# Reading a minibinder interface, side chain by side chain

The target is an archaeal protein containing a dinitrogenase iron-molybdenum cofactor biosynthesis domain.

Target sequence, possibly just one domain: MRVKIAIPVKDNEGLESVISDVFSRAKYFFIGELEKERLVESSIIENEYTSLEYGAGPLVIKMLKDKGVKVVATREIGMGASSLLKSYGIKRIQASEGTTVKELIKLIQREL

Starting minibinder, 72 residues: NELGYSEEQLRKIMDPLIEIVEDMIKVVKEKNKKTMKKYLKKLKKAKEEGNKKAFKKLYGIALDIYEADQQQ

Here is the predicted structure of the unmutated complex.
């Protein structure tokens, strides 16, 4: 069974991409599929809402839900976005500044 | 804060935004459910009429109510 994950990232460097400081206005999202203890598929997508000064959160959460994301690892998230995330059954994992996607995948796997 | 949606963006996201408001209603405190439902009806009507300016304004109000509700 595959679990789809999302991580907001600063750049498009695959597993070496660094977690974004922000969630809703992150420049990119790393989207990955985990099967057991393996990353079996991944991609990095541009966040089409990165330039919105207000209202990006609900749109990003809706986009992730529609992609079938079940887990998000992020540094911070606004309360309104967090509530929508929870209502969609998407698990949130707290991440630290400067953490790479590679490191976050290991953290996510421990929390599953 | 003012909404930064262009007219082109708004056309693309009207249906997702309506769905978002439906979902917001499920998580707001009871005291705000009736008001949010009222704005949901107004949003649907503005979409049916093709009134993008009204839609943008109405969604901004709904979002403001939602964000305030979630900080309480």
């Amino acid at each position: 069974m595959r679990v789809k994950i999302a991580i907001p990232v600063k750049d498009n460097e695959g597993l070496e991409s660094v977690i974004s400081d922000v969630f809703s206005r992150a420049k990119y999202f790393f989207i990955g599929e985990l099967e057991k203890e393996r990353l079996v598929e991944s991609s990095i997508i541009e966040n089409e809402y990165t330039s919105l000064e207000y209202g990006a959160g609900p749109l990003v959460i809706k986009m992730l839900k529609d992609k079938g994301v079940k887990v998000v690892a992020t540094r911070e998230i606004g309360m309104g976005a967090s509530s929508l995330l929870k209502s969609y059954g998407i698990k949130r994992i707290q991440a630290s500044e400067g953490t790479t996607v590679k490191e976050l995948i290991k953290l996510i796997q421990r929390e599953l | 804060n003012e909404l930064g949606y262009s007219e082109e963006q708004l056309r693309k996201i009207m249906d997702p935004l309506i769905e978002i408001v439906e979902d917001m209603i499920k998580v707001v405190k009871e005291k705000n459910k009736k008001t949010m439902k009222k704005y949901l009806k107004k949003l649907k009507k503005a979409k049916e009429e093709g009134n993008k300016k009204a839609f943008k304004k109405l969604y901004g109000i709904a979002l403001d109510i939602y964000e305030a509700d979630q900080q309480q």

The target's site includes a loop bearing Glu48, Leu52, Glu53 and Tyr54, a helix bearing Pro58, Leu59 and Lys62, and a helical stretch from Met79 to Tyr88. The binder meets it with its N-terminal loop and helices 1 and 3. Each mutant is built on the running best and compared with it. However believable they look, all structures and binding effects here are computed, not measured.

## The interface around target Lys62 and Ser83

G4F/E19D/Y66E lowers predicted affinity sharply. Binder Tyr66 lies against target Gly80 and hydrogen-bonds to its backbone, whereas Glu66 bonds to Ser83 and Ser87. Asp19 loses the salt bridge that Glu19 makes with target Lys62, and Phe4 finds no stable partner. The binder also repositions, so no single substitution can be blamed.

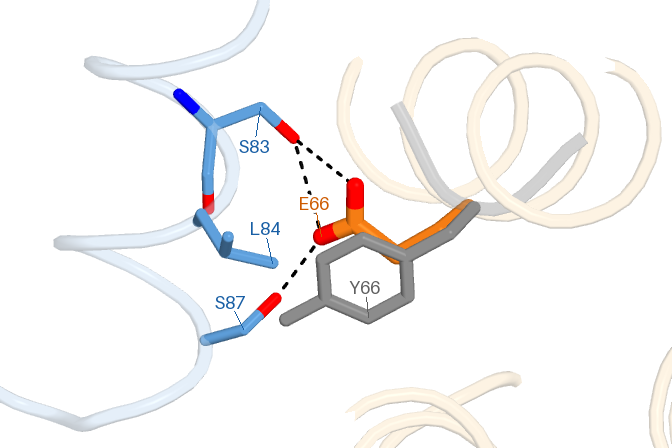
Y66E near target Ser83, Leu84 and Ser87, with the old binder overlaid on the new pose, the old side chain gray, the new orange and target residues blue. In every panel, a dashed line is a polar contact in that particular model; only those that persist from model to model count as bonds in the text.

E19D alone leaves computed binding about level. The shorter acid on helix 1 still forms the salt bridge with target Lys62, so this substitution by itself does not account for the previous loss.

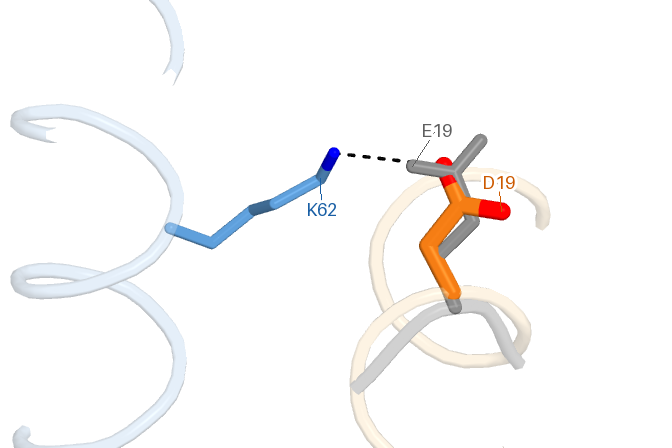
E19D beside target Lys62.

E19D/Y59F/E67D underperforms badly in silico. On helix 3, Phe59 gains firmer contact with target Pro58, while Asp67, like the glutamate before it, only skims Gly80. The binder moves, Asp19 slips from target Lys62, and binder Tyr5 and Ile13 leave target Leu59. Aspartate's shorter reach may make the salt bridge vulnerable to such movement.

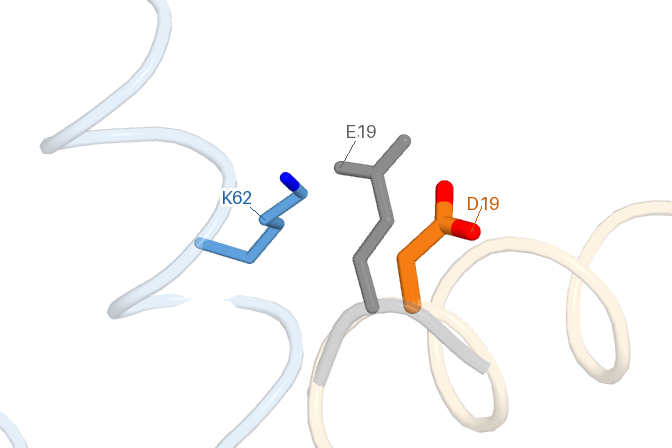
E19D and target Lys62 in the triple mutant.

## Helix 3 and the target's Met79–Ser87 stretch

With E2F/L63Y/Q70M, predicted affinity falls. Phe2 gives up a faint contact with target Tyr54, and Tyr63 adds Pro58 to the Tyr54 contact that leucine makes. Met70 reaches target Met79 but cannot keep glutamine's hydrogen bond to Ser83, one possible cost among these changes.

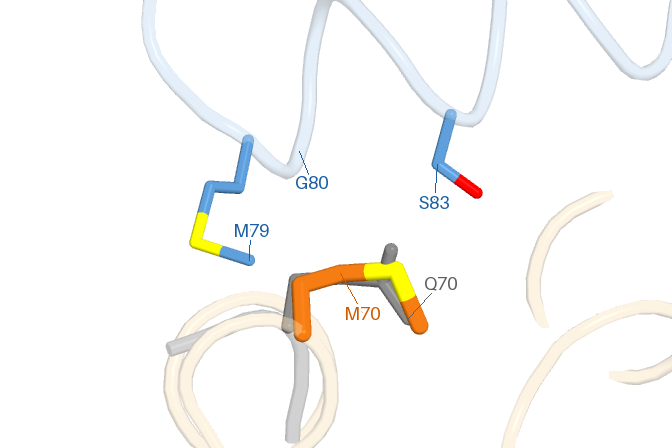
Q70M near target Met79, Gly80 and Ser83.

Q70L is predicted to destabilize the complex severely. Leucine rests against target Met79 and Ser83, replacing glutamine's Gly80 contact and Ser83 hydrogen bond. Binder Asp64 also loses its bond to target Tyr54. This lone substitution suggests that a polar amide serves position 70 better than added hydrophobic surface.

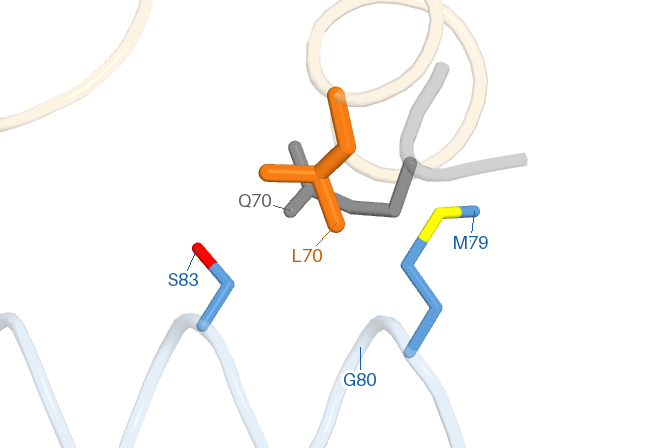
Q70L near target Met79, Gly80 and Ser83.

## Helix 1 and the margins of the site

V27I makes no appreciable difference to predicted affinity. Valine only grazes target Ser83 and Ser87, while the larger isoleucine settles against both and against Leu84. More contact does not automatically mean a better design.

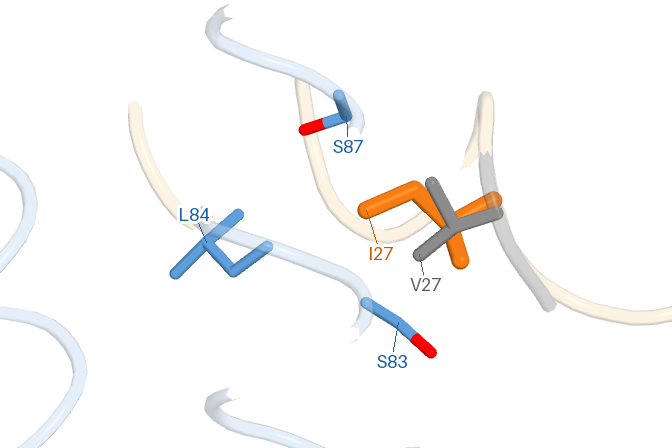
V27I beside target Ser83, Leu84 and Ser87.

For L17F/E19K/Q70M, computed binding goes down steeply. Phe17 preserves leucine's contact with target Leu59. Lys19, however, replaces a salt bridge with a positive charge beside target Lys62, and Met70 again lacks the bond to Ser83. Either polar loss could contribute, but their effects cannot be separated.

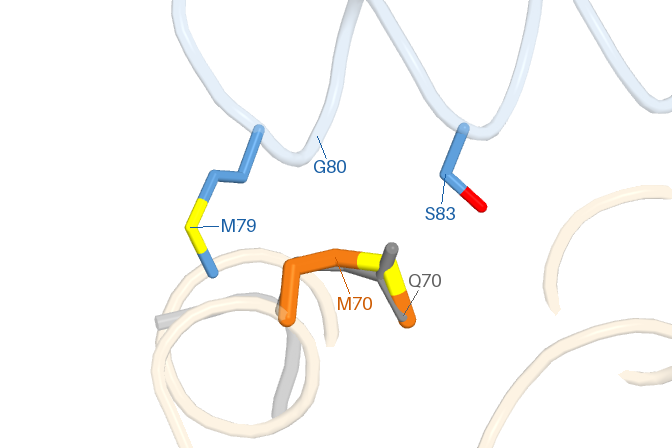
Q70M with target Met79, Gly80 and Ser83.

Q9M outperforms the starting design in silico and becomes the running best. Both glutamine and methionine at this helix 1 position merely brush target Glu48 and Leu52, so the contacts do not explain the gain.

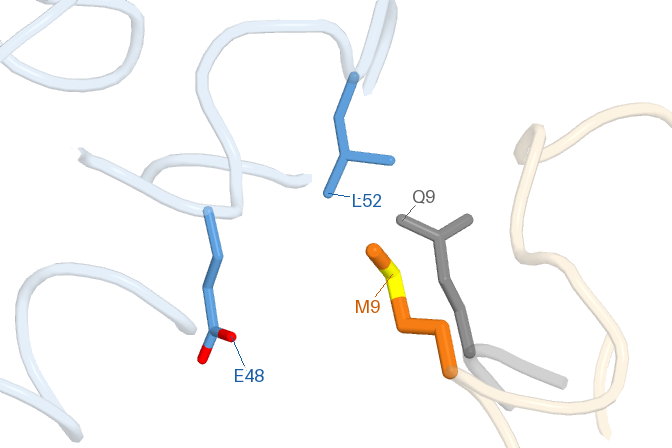
Q9M near target Glu48 and Leu52.

Predicted affinity decreases with V27E. Glutamate lies against target Ser87, which valine only grazes, but the binder shifts and its Leu3, Tyr5 and Met24 leave target Tyr54, Leu59 and Pro58, respectively. Since isoleucine is tolerated here, the charge seems a likelier problem than size alone.

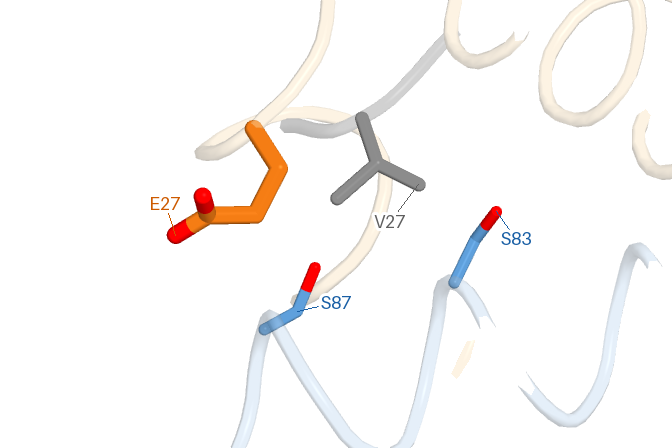
V27E near target Ser83 and Ser87.

## Helix 3, from target Tyr54 to Met79

L63Y/E67T/Q70M underperforms the running best in silico. Tyr63 extends leucine's contact with target Tyr54 to Gly55 and Pro58, while Thr67 loses glutamate's slight contacts with Tyr54 and Gly80. Met70 stays against target Met79 and Gly80 but forfeits the Ser83 hydrogen bond, a recurring feature of hydrophobic replacements there.

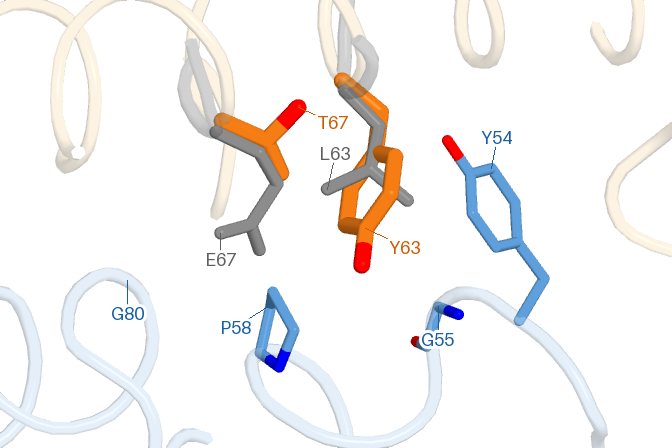
L63Y and E67T with target Tyr54, Gly55, Pro58 and Gly80.

Computed binding holds roughly steady with Q71N. Either amide makes only glancing contact with target Met79, so shortening this peripheral side chain seems to matter little, even though binder Asp64 loses contact with target Tyr54.

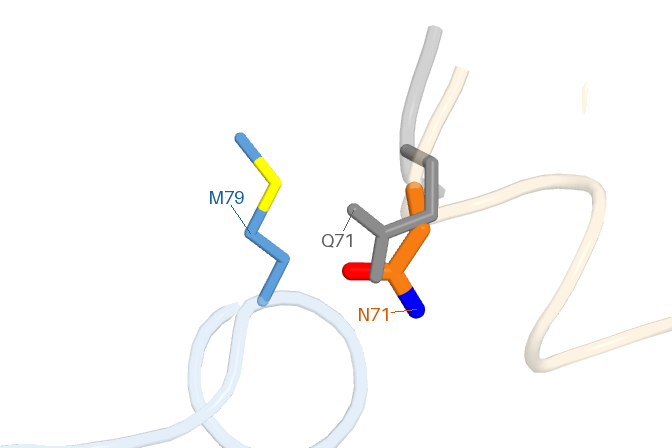
Q71N near target Met79.

## The patch around target Pro58 and Leu59

I20E causes a large fall in predicted affinity. Ile20, on helix 1, nestles against target Pro58, Leu59 and Lys62. The mutant yields no reliable binding arrangement, so its contacts cannot be read. A reasonable inference is that burying a carboxylate against this hydrophobic patch is too costly, despite the nearby lysine.

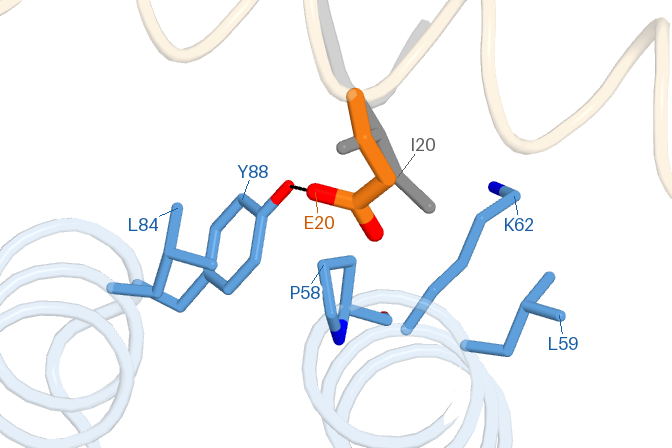
I20E with target Pro58, Leu59, Lys62, Leu84 and Tyr88.

Y5R/L17V/Q71Y is predicted to destabilize the complex. In the binder's loop, Tyr5 covers target Leu52 and Leu59, whereas Arg5 makes no lasting contact. Val17 retains the contact with target Leu59, and Tyr71 leans more firmly on Met79. Losing the aromatic ring at position 5 is a plausible cause, though it is not tested alone.

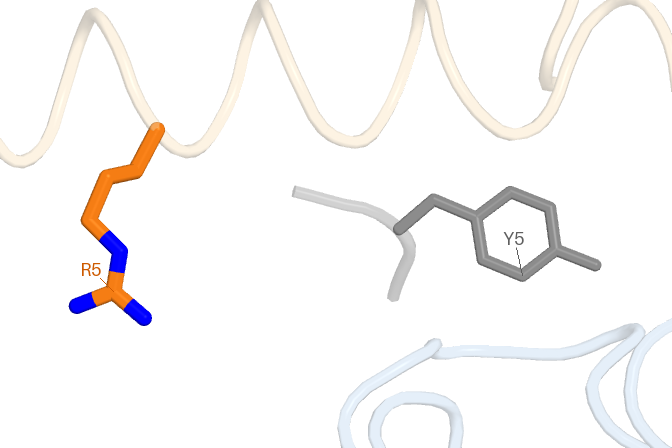
Y5R, with the old binder overlaid on the new pose and no target residue close enough to draw.

## The surfaces facing target Tyr54

With K52H/Y59F/L63K, predicted affinity rises, and this mutant, which retains Q9M, becomes the running best. Binder position 52 has no consistent target contact as lysine or histidine. Phe59 lies against target Tyr54 and Pro58, where tyrosine only grazes Pro58, and Lys63 trades leucine's Tyr54 contact for Pro58.

The binder resettles, bringing its Ile13 and Leu17 onto target Tyr54 as its Leu3 leaves. Better hydrophobic enclosure of that ring may help, but the credit belongs to the combination: Y59F also occurs in an earlier mutant that fares far worse.

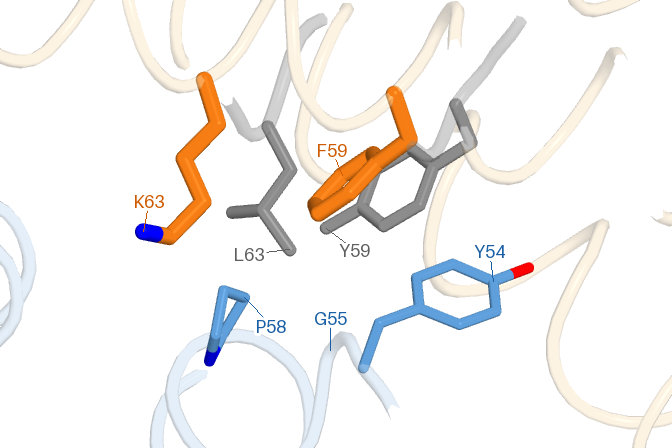
Y59F and L63K with target Tyr54, Gly55 and Pro58.

Computed binding goes down with F59L. The binder's new leucine keeps the contact with target Tyr54 but loses Pro58. In this arrangement, the broader phenylalanine ring appears valuable because it spans both.

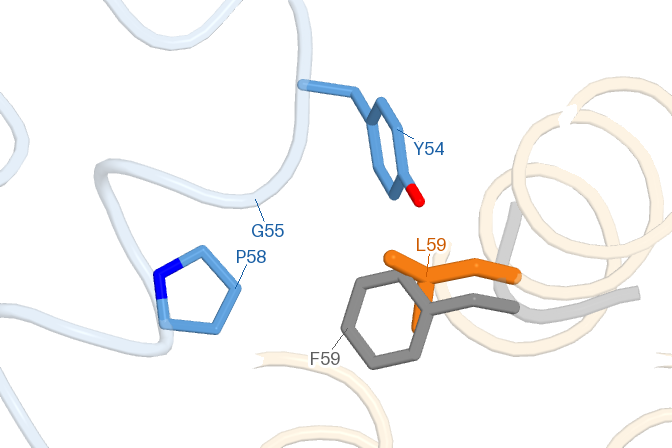
F59L with target Tyr54, Gly55 and Pro58.

## The rims, from target Glu48 to Tyr88

L10M/L17I/Y66I markedly decreases predicted affinity. Met10 moves closer to target Tyr54, but Ile17 loses that ring and keeps only Leu59. In the running best, binder Tyr66 lies along target Ser83 and Leu84, hydrogen-bonding to their backbone and to Ser87. Isoleucine can make none of these bonds and scarcely reaches Leu84, a likely contributor alongside the change at position 17.

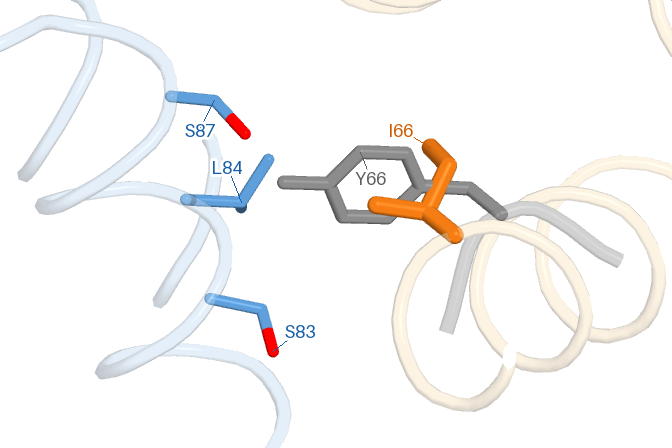
Y66I near target Ser83, Leu84 and Ser87.

Y5W/P16R/D23L leaves predicted affinity essentially unchanged. Trp5 stays against target Leu52 without tyrosine's hydrogen bond to its backbone. Arg16 keeps proline's contact with target Leu59 and adds a salt bridge to Glu48 and a hydrogen bond to Tyr49. Leu23 still touches target Tyr88 but loses aspartate's hydrogen bond to it and the salt bridge to Lys62. These gains and losses may cancel.

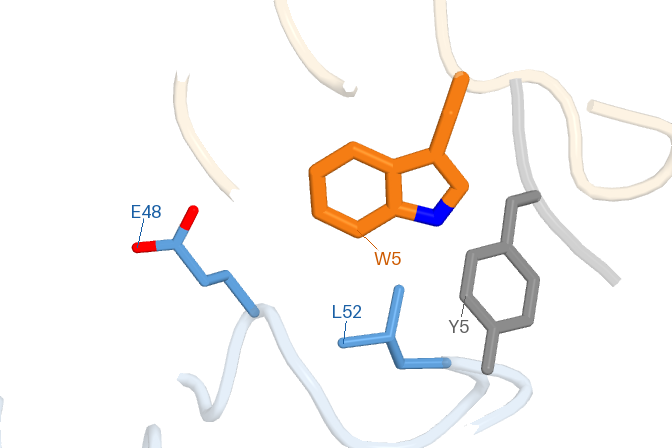
Y5W near target Glu48 and Leu52, with the old binder overlaid on the new pose.

## What this target wants from a binder

The best design overall carries Q9M/K52H/Y59F/L63K. It outperforms the start in silico, and its interface is predicted with confidence.

Final sequence: NELGYSEEMLRKIMDPLIEIVEDMIKVVKEKNKKTMKKYLKKLKKAKEEGNHKAFKKLFGIAKDIYEADQQQ

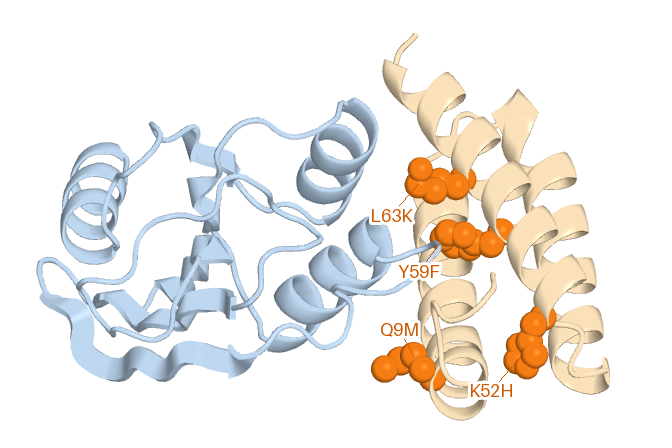
The final complex, with the target pale blue, the binder pale orange and side chains that differ from the start as orange spheres.

The predictions favor a hydrophobic center over target Tyr54, Pro58 and Leu59, supplied by binder Ile13, Pro16, Leu17, Ile20 and Phe59. Single substitutions support a nonpolar side chain at position 20 and an aromatic ring over leucine at 59. Met9 is favored for reasons the contacts leave unclear, while His52 and Lys63 are supported only in combination with Phe59.

Around that center, the predictions favor polar partners. Binder Gln70 hydrogen-bonds to a target serine, Ser83 initially and Ser87 in the final arrangement, and Tyr66 offers both a ring and a hydroxyl to the same stretch. An acid at binder position 19 pairs with target Lys62, and an aromatic at 5 covers target Leu52. The evidence for 5, 19 and 66 rests largely on combined substitutions. Binder Asp23 bonds to target Lys62 and Tyr88, though it can be replaced as part of a combination.

The changes to avoid, according to these predictions, are glutamate at binder position 20 or 27, a hydrophobic replacement for Gln70 and, more tentatively, a positive charge at 19 or the loss of Tyr66.